Reshaping an antibody against a bacterial UPF0033 protein

The starting design is an antibody Fv that sits across the strands and one helix of a bacterial UPF0033 domain-containing protein.

Target sequence: MAGNRATKRLDITGDCCPITFVKTKLALEEMQPGEILEVLLKDGDPLANVPRSLKDEGHRILQVQQVNSDTYLLIVERGKGE

Starting design: VH: EVQLVQSGAEVKKPGESLKISCKGSGYDYKDYQLGWVRQMPGKGLEWMGLIITVVSLTEYSPSFQGQVTISADKSITTAYLQWSSLKASDTAMYYCARLEGTRLTVKISWGQGTLVTVSS VL: DIVMTQTPLSSPVTLGQPASISCRSSQSLLQFVGDSYFSWLQQRPGQPPRLLIYESSERASGVPDRFSGSGAGTDFTLKISRVEAEDVGVYYCMQILFIPWTFGGGTKVEIK

Modelled complex:
């Protein structure tokens, strides 16, 4: 099946800044451009910072959806750069 | 359920600016994703871009990057689509489409459409 | 970009008979949480698009049970068990997992 994208999952709901961004960045660096990372993260500082920082690093934010009262699902497409 | 009400039909000349709106009413999440979709006369649906309000990020289709601006005012639950200089080829129906933002439902609400006519 | 290929392009149907519409995506839409990002839309003549089926198989509010969605991954199907006059219009498949969001080319359902 040509064109299927690999998907990886990362749970950072137990982490604090800056570890939340660092873990997510490292996970994306191990991936190929166009691959998908699904991230579970907490409301508050992680939600305020991680998606914006990933976009600043050249990745695309595909989805930001609330899963429950304090947890969000972030879907990120690995960008080409860096 | 969210109801999406768009601003009224517009008749414009090439070179004029335009800002159309899409306002949510009823039950409303402060965190939403809202896309704009173009339908040219007699044609299908084309995604133009979106705004992700919880993180204040916008993404554009490559075909529309630099052609339009998408923005939102969360205090009045309103999103906007804006042209700085309209072209006759911008004549189309424009829909807003809003993703309700919970994991339990991934569904889209649609606005009624705004007809934009650009002619000399 | 993800290409969504609908078949047929036109579906003339005798009133009360079934109709079936297929949609194929150029890449799998299956994620860890299933095919949650696939939808069917109905656009009646002169009307805006209306959500018909979301998350591949869930009927939207107010949609009659004669409409059903099925499929996974790359292959999706919309069925109308008994076509009624108000079902005339254009049906679109849609994916929102990847940007740009992409739509099928549409299937016109009409009474013959």
């Amino acid at each position: 099946m040509a064109g299927n994208r690999a998907t990886k999952r990362l749970d950072i709901t137990g982490d604090c800044c800056p570890i939340t961004f660092v873990k997510t960045k490292l996970a994306l660096e191990e991936m190929q451009p166009g691959e998908i990372l699904e991230v579970l993260l907490k409301d508050g500082d992680p939600l305020a910072n991680v998606p914006r920082s990933l976009k600043d690093e050249g990745h695309r934010i595909l989805q930001v959806q609330q899963v429950n009262s304090d947890t969000y699902l972030l879907i990120v497409e690995r960008g080409k750069g860096e | 359920e969210v109801q999406l009400v768009q601003s009224g039909a517009e008749v414009k000349k090439p070179g004029e600016s335009l800002k159309i709106s899409c306002k949510g009413s009823g039950y409303d999440y402060k965190d939403y994703q809202l896309g704009w979709v173009r339908q040219m006369p007699g044609k299908g649906l084309e995604w133009m871009g979106l705004i992700i309000t919880v993180v204040s990020l916008t993404e554009y289709s490559p075909s529309f990057q630099g052609q339009v601006t998408i923005s939102a005012d969360k205090s009045i639950t309103t999103a906007y689509l804006q042209w700085s200089s309209l072209k006759a080829s911008d004549t189309a129906m424009y829909y807003c489409a809003r993703l309700e933002g919970t994991r339990l439902t991934v569904k889209i609400s649609w606005g009624q459409g705004t007809l934009v006519t650009v002619s000399s | 970009d993800i290409v969504m290929t609908q078949t047929p392009l036109s579906s003339p149907v005798t009133l009360g008979q079934p109709a079936s519409i297929s949609c194929r995506s150029s890449q799998s839409l299956l994620q860890f949480v299933g095919d949650s990002y696939f939808s069917w839309l109905q656009q009646r003549p002169g009307q805006p698009p209306r959500l018909l089926i979301y998350e591949s198989s869930e009927r939207a509010s107010g949609v009659p049970d004669r409409f059903s969605g099925s499929g996974a991954g790359t292959d999706f199907t919309l069925k109308i068990s008994r076509v009624e006059a108000e079902d005339v219009g254009v049906y679109y498949c849609m994916q929102i997992l990847f940007i740009p969001w992409t739509f099928g080319g549409g299937t016109k359902v009409e009474i013959k």

The heavy-chain CDR-H2 loop lies where the target's helix, around P51, R52 and K55, meets the strand carrying I61 and V64. Light-chain CDR-L3 reaches that strand at R60, L62 and Q63, while CDR-L1 covers target T7, R9 and E38. Residues are numbered sequentially along each chain, without an antibody numbering scheme. Every structure and change in binding described here is computed, and none is measured.

The first design combines heavy-chain I52V with light-chain F32Y/I99V. Heavy-chain I52 rests against target I61 and V64. Light-chain F32 covers target T7, K8, R9 and E38, and light-chain I99 meets R60 and L62. Predicted affinity decreases sharply, and the starting design stays. No reliable bound arrangement emerges, so contacts cannot explain the loss, though both valines remove nonpolar surface.

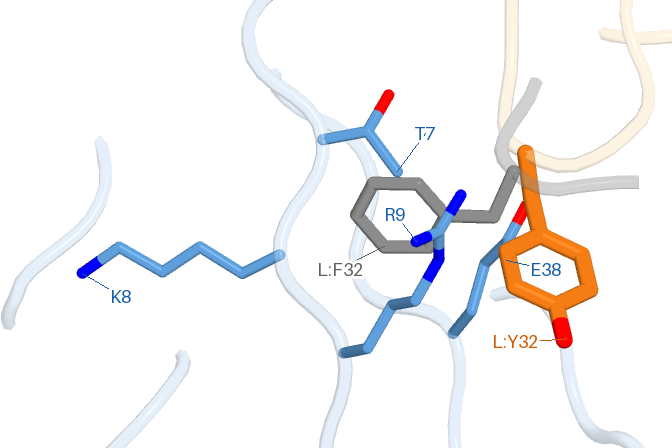
Light-chain F32Y beside target T7, K8, R9 and E38, with the old side chain gray, the new one orange and target residues blue. Throughout, dashed lines are the polar contacts of just the one model drawn; the text follows the consensus of the predictions, so the two can differ.

Next comes heavy-chain I52Y alone, replacing the isoleucine that touches target I61 and V64. Predicted affinity increases, making this the best design so far. The tyrosine lies along the target from I61 to V64 and hydrogen bonds to the backbone of I61, L62 and Q63. It probably suits this strand because its ring offers broad packing while its hydroxyl reaches polar backbone groups that isoleucine cannot satisfy.

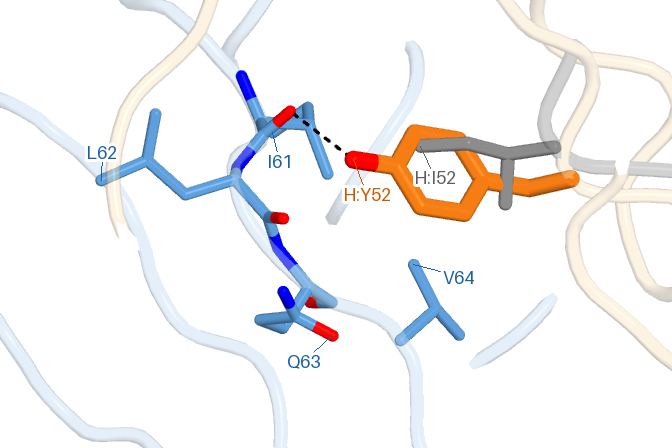
Heavy-chain I52Y beside target I61, L62, Q63 and V64.

Heavy-chain Y52A then puts a methyl group in place of the ring lying along target I61 to V64. The result is a large decrease in predicted affinity, and tyrosine is kept. The antibody can no longer be placed with confidence, which suggests that the tyrosine's packing and hydrogen bonds help anchor it.

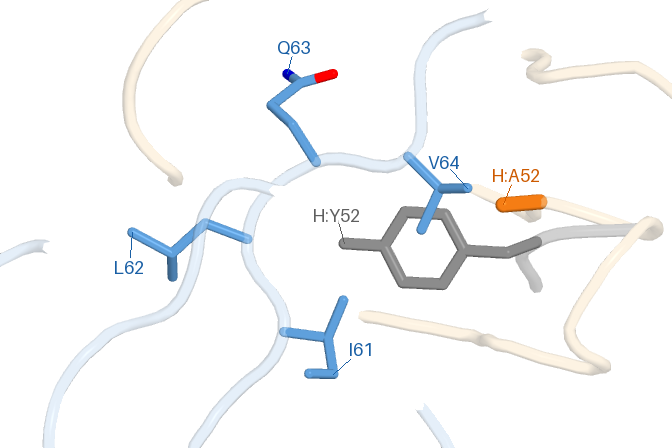
Heavy-chain Y52A with target residues I61 to V64.

Light-chain I96P/L97D changes neighbors in CDR-L3. I96 hydrogen bonds through its backbone to target Q63, and L97 only grazes target L62. Predicted affinity decreases, so neither mutation is kept. Both new residues make backbone hydrogen bonds to Q63, but heavy-chain Y52 loses its packing against target L62, and heavy-chain V54 loses V64. A stiffer loop, or a charge beside a nonpolar patch, may shift how the whole antibody sits.

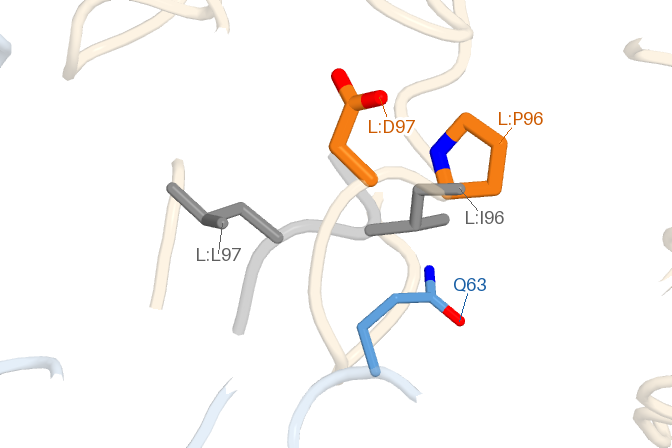
Light-chain I96P/L97D near target Q63.

Heavy-chain Y52G/L57P arrives together with light-chain F32I. Y52 lines the target's strand, L57 leans on its helix at P51, R52 and K55, and F32 covers target T7 and R9. Predicted affinity decreases steeply, with no dependable model of the complex, and the set is dropped. Losing the tyrosine could be enough, given the alanine result, although proline may also distort CDR-H2.

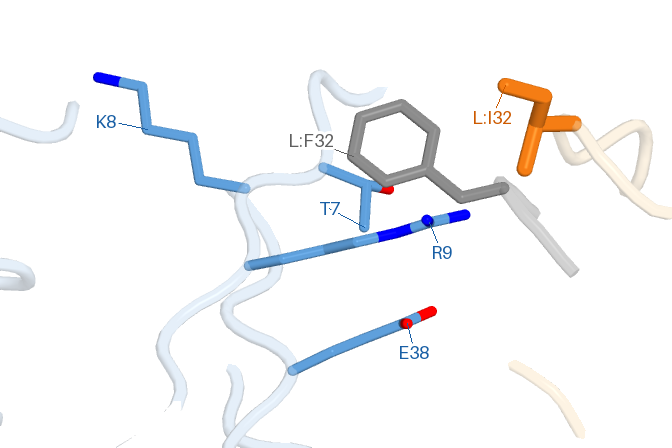
Light-chain F32I, laid onto the earlier design's pose, with target T7, K8, R9 and E38.

In light-chain Q31L/I99L, the outgoing glutamine hydrogen bonds to target T7. The isoleucine packs against target R60 and L62 and bonds to R60 through its backbone. Predicted affinity increases, and both mutations join Y52 in the best design so far. L99 keeps the same contacts, L31 just brushes target T7, I36 and E38, and light-chain F32 gains a backbone hydrogen bond to E38. The loops may settle more comfortably, but neither leucine can be credited alone.

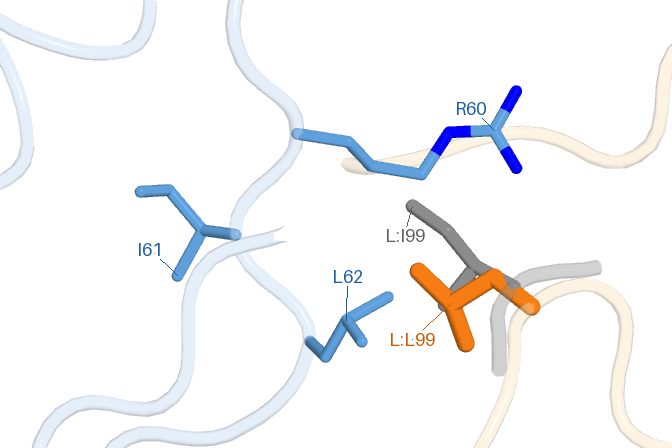
Light-chain I99L beside target R60, I61 and L62.

Heavy-chain S56P/T102A alters residues in glancing contact with target R52 and Q66, respectively. Predicted affinity is about the same, and the pair is not adopted. P56 gains a backbone hydrogen bond to R52 and A102 remains marginal, while heavy-chain E59 loses its bond to the backbone of target I61. These and other small exchanges appear to cancel.

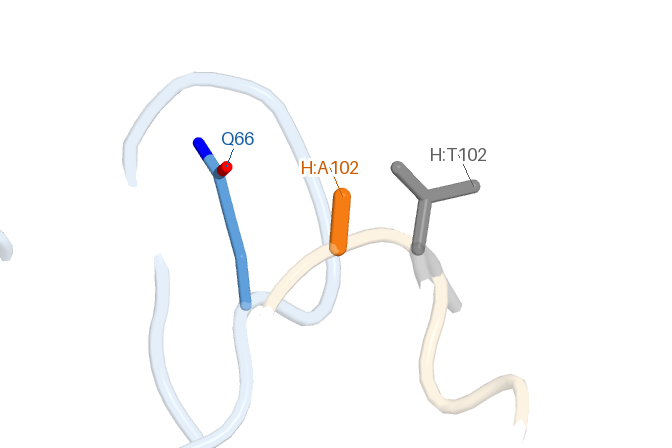
Heavy-chain T102A next to target Q66.

Another design joins heavy-chain E59M to light-chain Q27L/L99M. E59 forms a salt bridge with target K55 and a hydrogen bond to the backbone of I61. Q27 touches target G3, and L99 sits against target R60 and L62. Predicted affinity decreases greatly, and all are discarded. M99 preserves the leucine's contacts and L27 adds target R5, but M59 offers only packing against K55 and R60. Removing a negative charge beside these positive residues is the likeliest cause, though it is not tested separately.

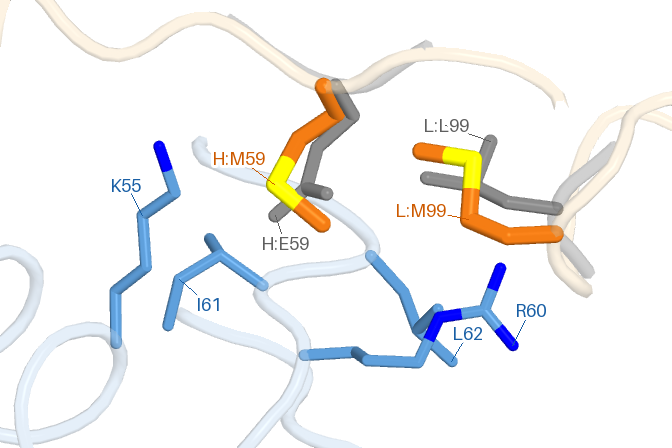
Light-chain L99M and heavy-chain E59M with target K55, R60, I61 and L62.

Heavy-chain R103L is paired with light-chain S28A/L97G. R103 shares a backbone hydrogen bond with target Q66, S28 rests on target N4, and L97 skims target L62, Q63 and I75. Predicted affinity hardly moves, so the best design so far stands. L103 loses the bond to Q66, while A28 gains one to the backbone of target G3. That glycine is tolerated suggests the light-chain L97 side chain contributes little.

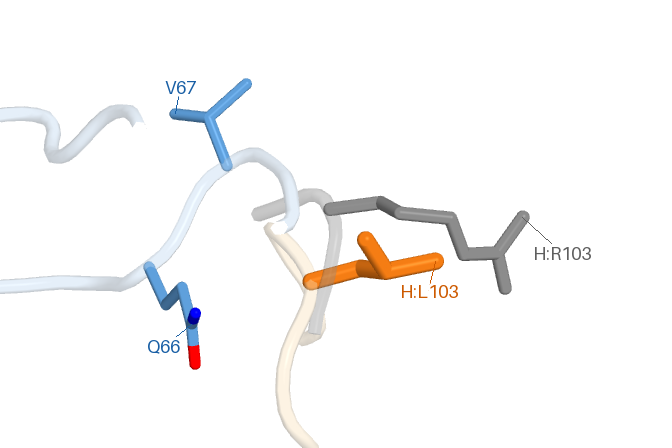
Heavy-chain R103L beside target Q66 and V67.

Heavy-chain T102Q/R103S also changes CDR-H3, where T102 lightly touches target Q66 and R103 bonds to its backbone. Predicted affinity is essentially unchanged, and the pair is left behind. Q102 stays peripheral, and S103 makes a backbone hydrogen bond to target Q65 instead. Backbone bonding needs no particular side chain, which may be why the arginine is replaceable.

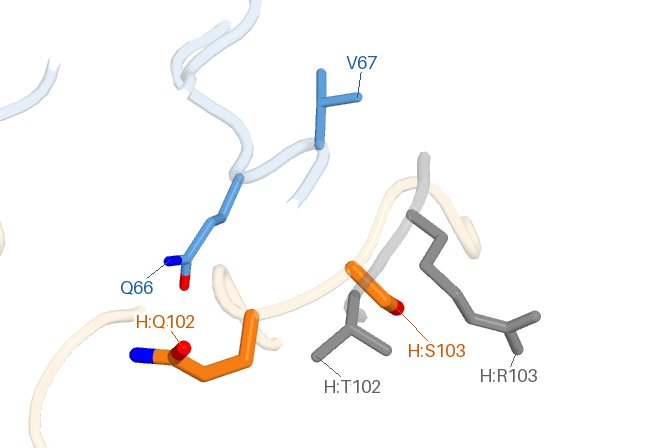
Heavy-chain T102Q/R103S with target Q66 and V67.

The next design combines heavy-chain V54I/T58H with light-chain Y37S. V54 nestles against target V64 and Y72, and the T58 backbone bonds to target K55. Y37 lies over target Q63, Q65 and I75, hydrogen bonding to Q65. Predicted affinity decreases sharply, and the mutations are rejected. Without a trustworthy pose the cause is uncertain: serine may be too short to replace the tyrosine, or the larger heavy-chain residues may crowd CDR-H2.

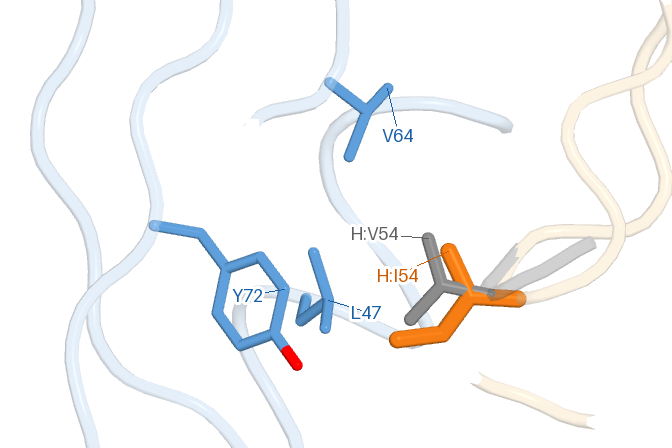
Heavy-chain V54I among target L47, V64 and Y72.

Heavy-chain V106S comes with light-chain Q27T/L99S. V106 grazes target Q65, Q27 touches target G3, and L99 holds target R60 and L62. A large decrease in predicted affinity follows, and nothing is carried forward. S106 has no lasting contact, and T27 only brushes target R5. S99 still touches L62 but loses both packing and backbone bonding to R60. A larger nonpolar side chain at light-chain position 99 may help hold the loop against the strand, though the other mutations could share the blame.

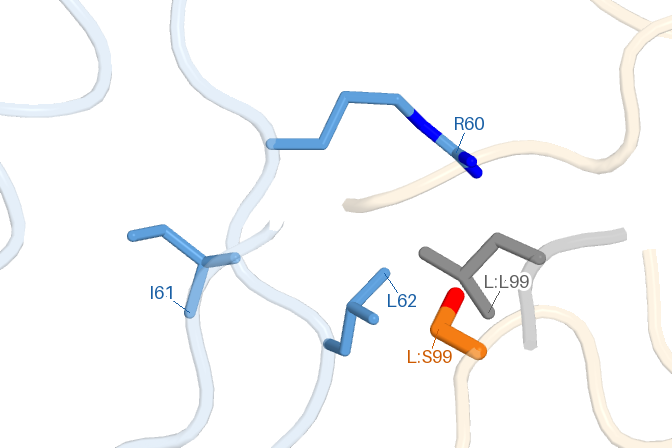
Light-chain L99S beside target R60, I61 and L62.

In heavy-chain D31A/S56D/L57I, D31 and S56 begin at the fringes of target Y72 and R52, respectively, while L57 leans on target P51, R52 and K55. Predicted affinity increases, and this becomes the best design so far. I57 keeps the helix contacts and adds target I61, D56 gains a backbone hydrogen bond to R52, and A31 stays marginal. Isoleucine's branching may fit better between helix and strand, and aspartate may complement the helix's positive charge, although no new salt bridge appears. Their separate contributions are unknown.

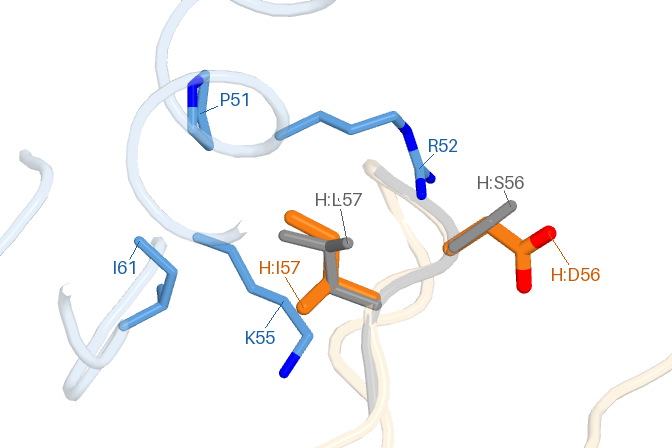
Heavy-chain S56D/L57I with target P51, R52, K55 and I61.

Heavy-chain R103V is then tried with light-chain L30E. R103 now rests against target Q65 and V67, while L30 has no persistent contact. Predicted affinity holds about level, and neither is retained. V103 keeps that packing and adds target L73, and E30 still finds no steady partner. The arginine's charge again seems dispensable.

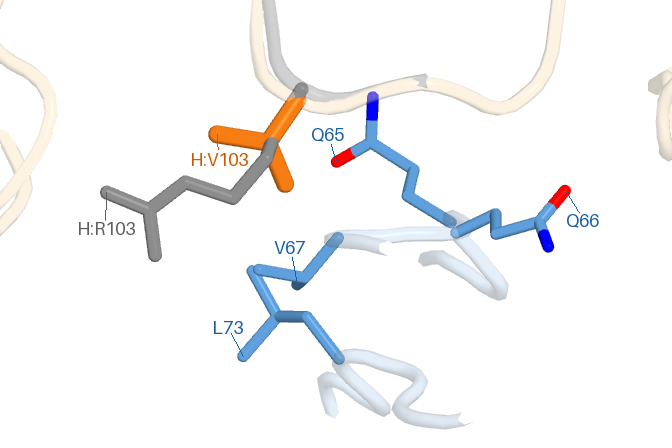
Heavy-chain R103V near target Q65, Q66, V67 and L73.

Light-chain P100Q replaces a CDR-L3 proline that makes only faint contact with target R60. Predicted affinity decreases greatly, so the proline stays. Q100 makes no stable contact, and the effects reach the other chain. Despite some new contacts there, heavy-chain Q33 loses its hydrogen bond to target Q63, and heavy-chain Y52 loses its hold on I61. Proline restricts the backbone, so it probably maintains a loop shape that helps position both chains.

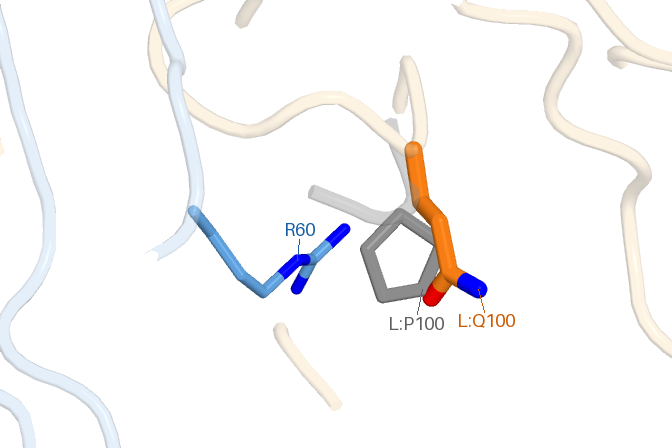
Light-chain P100Q next to target R60.

Heavy-chain V106N puts an amide where valine skims target Q65. Predicted affinity stays much the same, and valine is kept. N106 hydrogen bonds to Q65, but light-chain Y37 stops packing against that residue. The new bond may simply pay for the lost packing and the water it displaces.

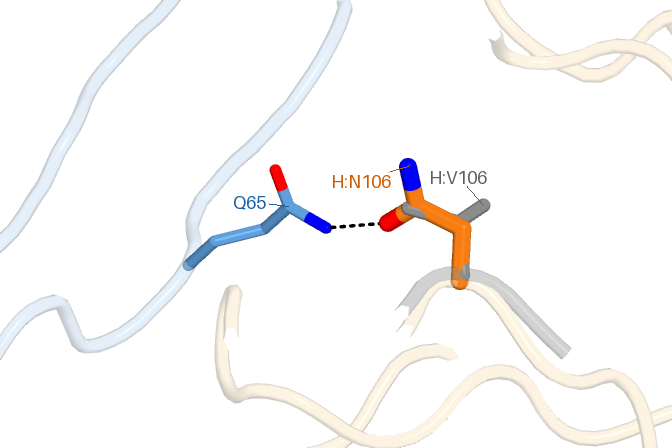
Heavy-chain V106N next to target Q65.

The best design overall carries heavy-chain D31A/I52Y/S56D/L57I and light-chain Q31L/I99L. It shows a large increase in predicted affinity over the start, and its interface is modelled with confidence.

Final design: VH: EVQLVQSGAEVKKPGESLKISCKGSGYDYKAYQLGWVRQMPGKGLEWMGLIYTVVDITEYSPSFQGQVTISADKSITTAYLQWSSLKASDTAMYYCARLEGTRLTVKISWGQGTLVTVSS VL: DIVMTQTPLSSPVTLGQPASISCRSSQSLLLFVGDSYFSWLQQRPGQPPRLLIYESSERASGVPDRFSGSGAGTDFTLKISRVEAEDVGVYYCMQILFLPWTFGGGTKVEIK

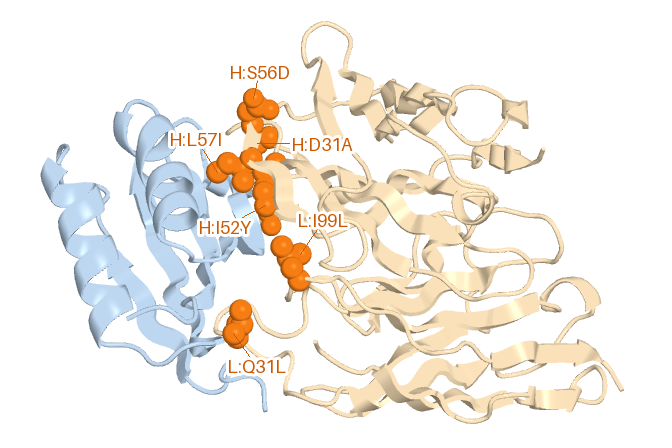
The final complex, with the target pale blue, the antibody pale orange and side chains that differ from the start as orange spheres.

The predictions favor a binder that grips the target's R60 to V64 strand and the helix beside it. The clearest preference is tyrosine at heavy-chain position 52, combining ring packing with hydrogen bonds to the target's backbone. With less certainty, because the mutations come in groups, they favor heavy-chain I57 between helix and strand, and acidic heavy-chain D56 and E59 near target R52 and K55. On the light chain, they favor leucines at 31 and 99, the latter against target R60 and L62, and keeping the aromatic F32 and Y37 over the strands.

Predicted binding suffers in designs that shrink heavy-chain position 52 or replace light-chain P100, and in combinations that remove the charge of heavy-chain E59, put serine at light-chain 37 or 99, or introduce light-chain I96P/L97D. Heavy-chain positions 102 and 103 accept varied side chains with no clear predicted gain, so the contacts to protect first are those of CDR-H2 and CDR-L3.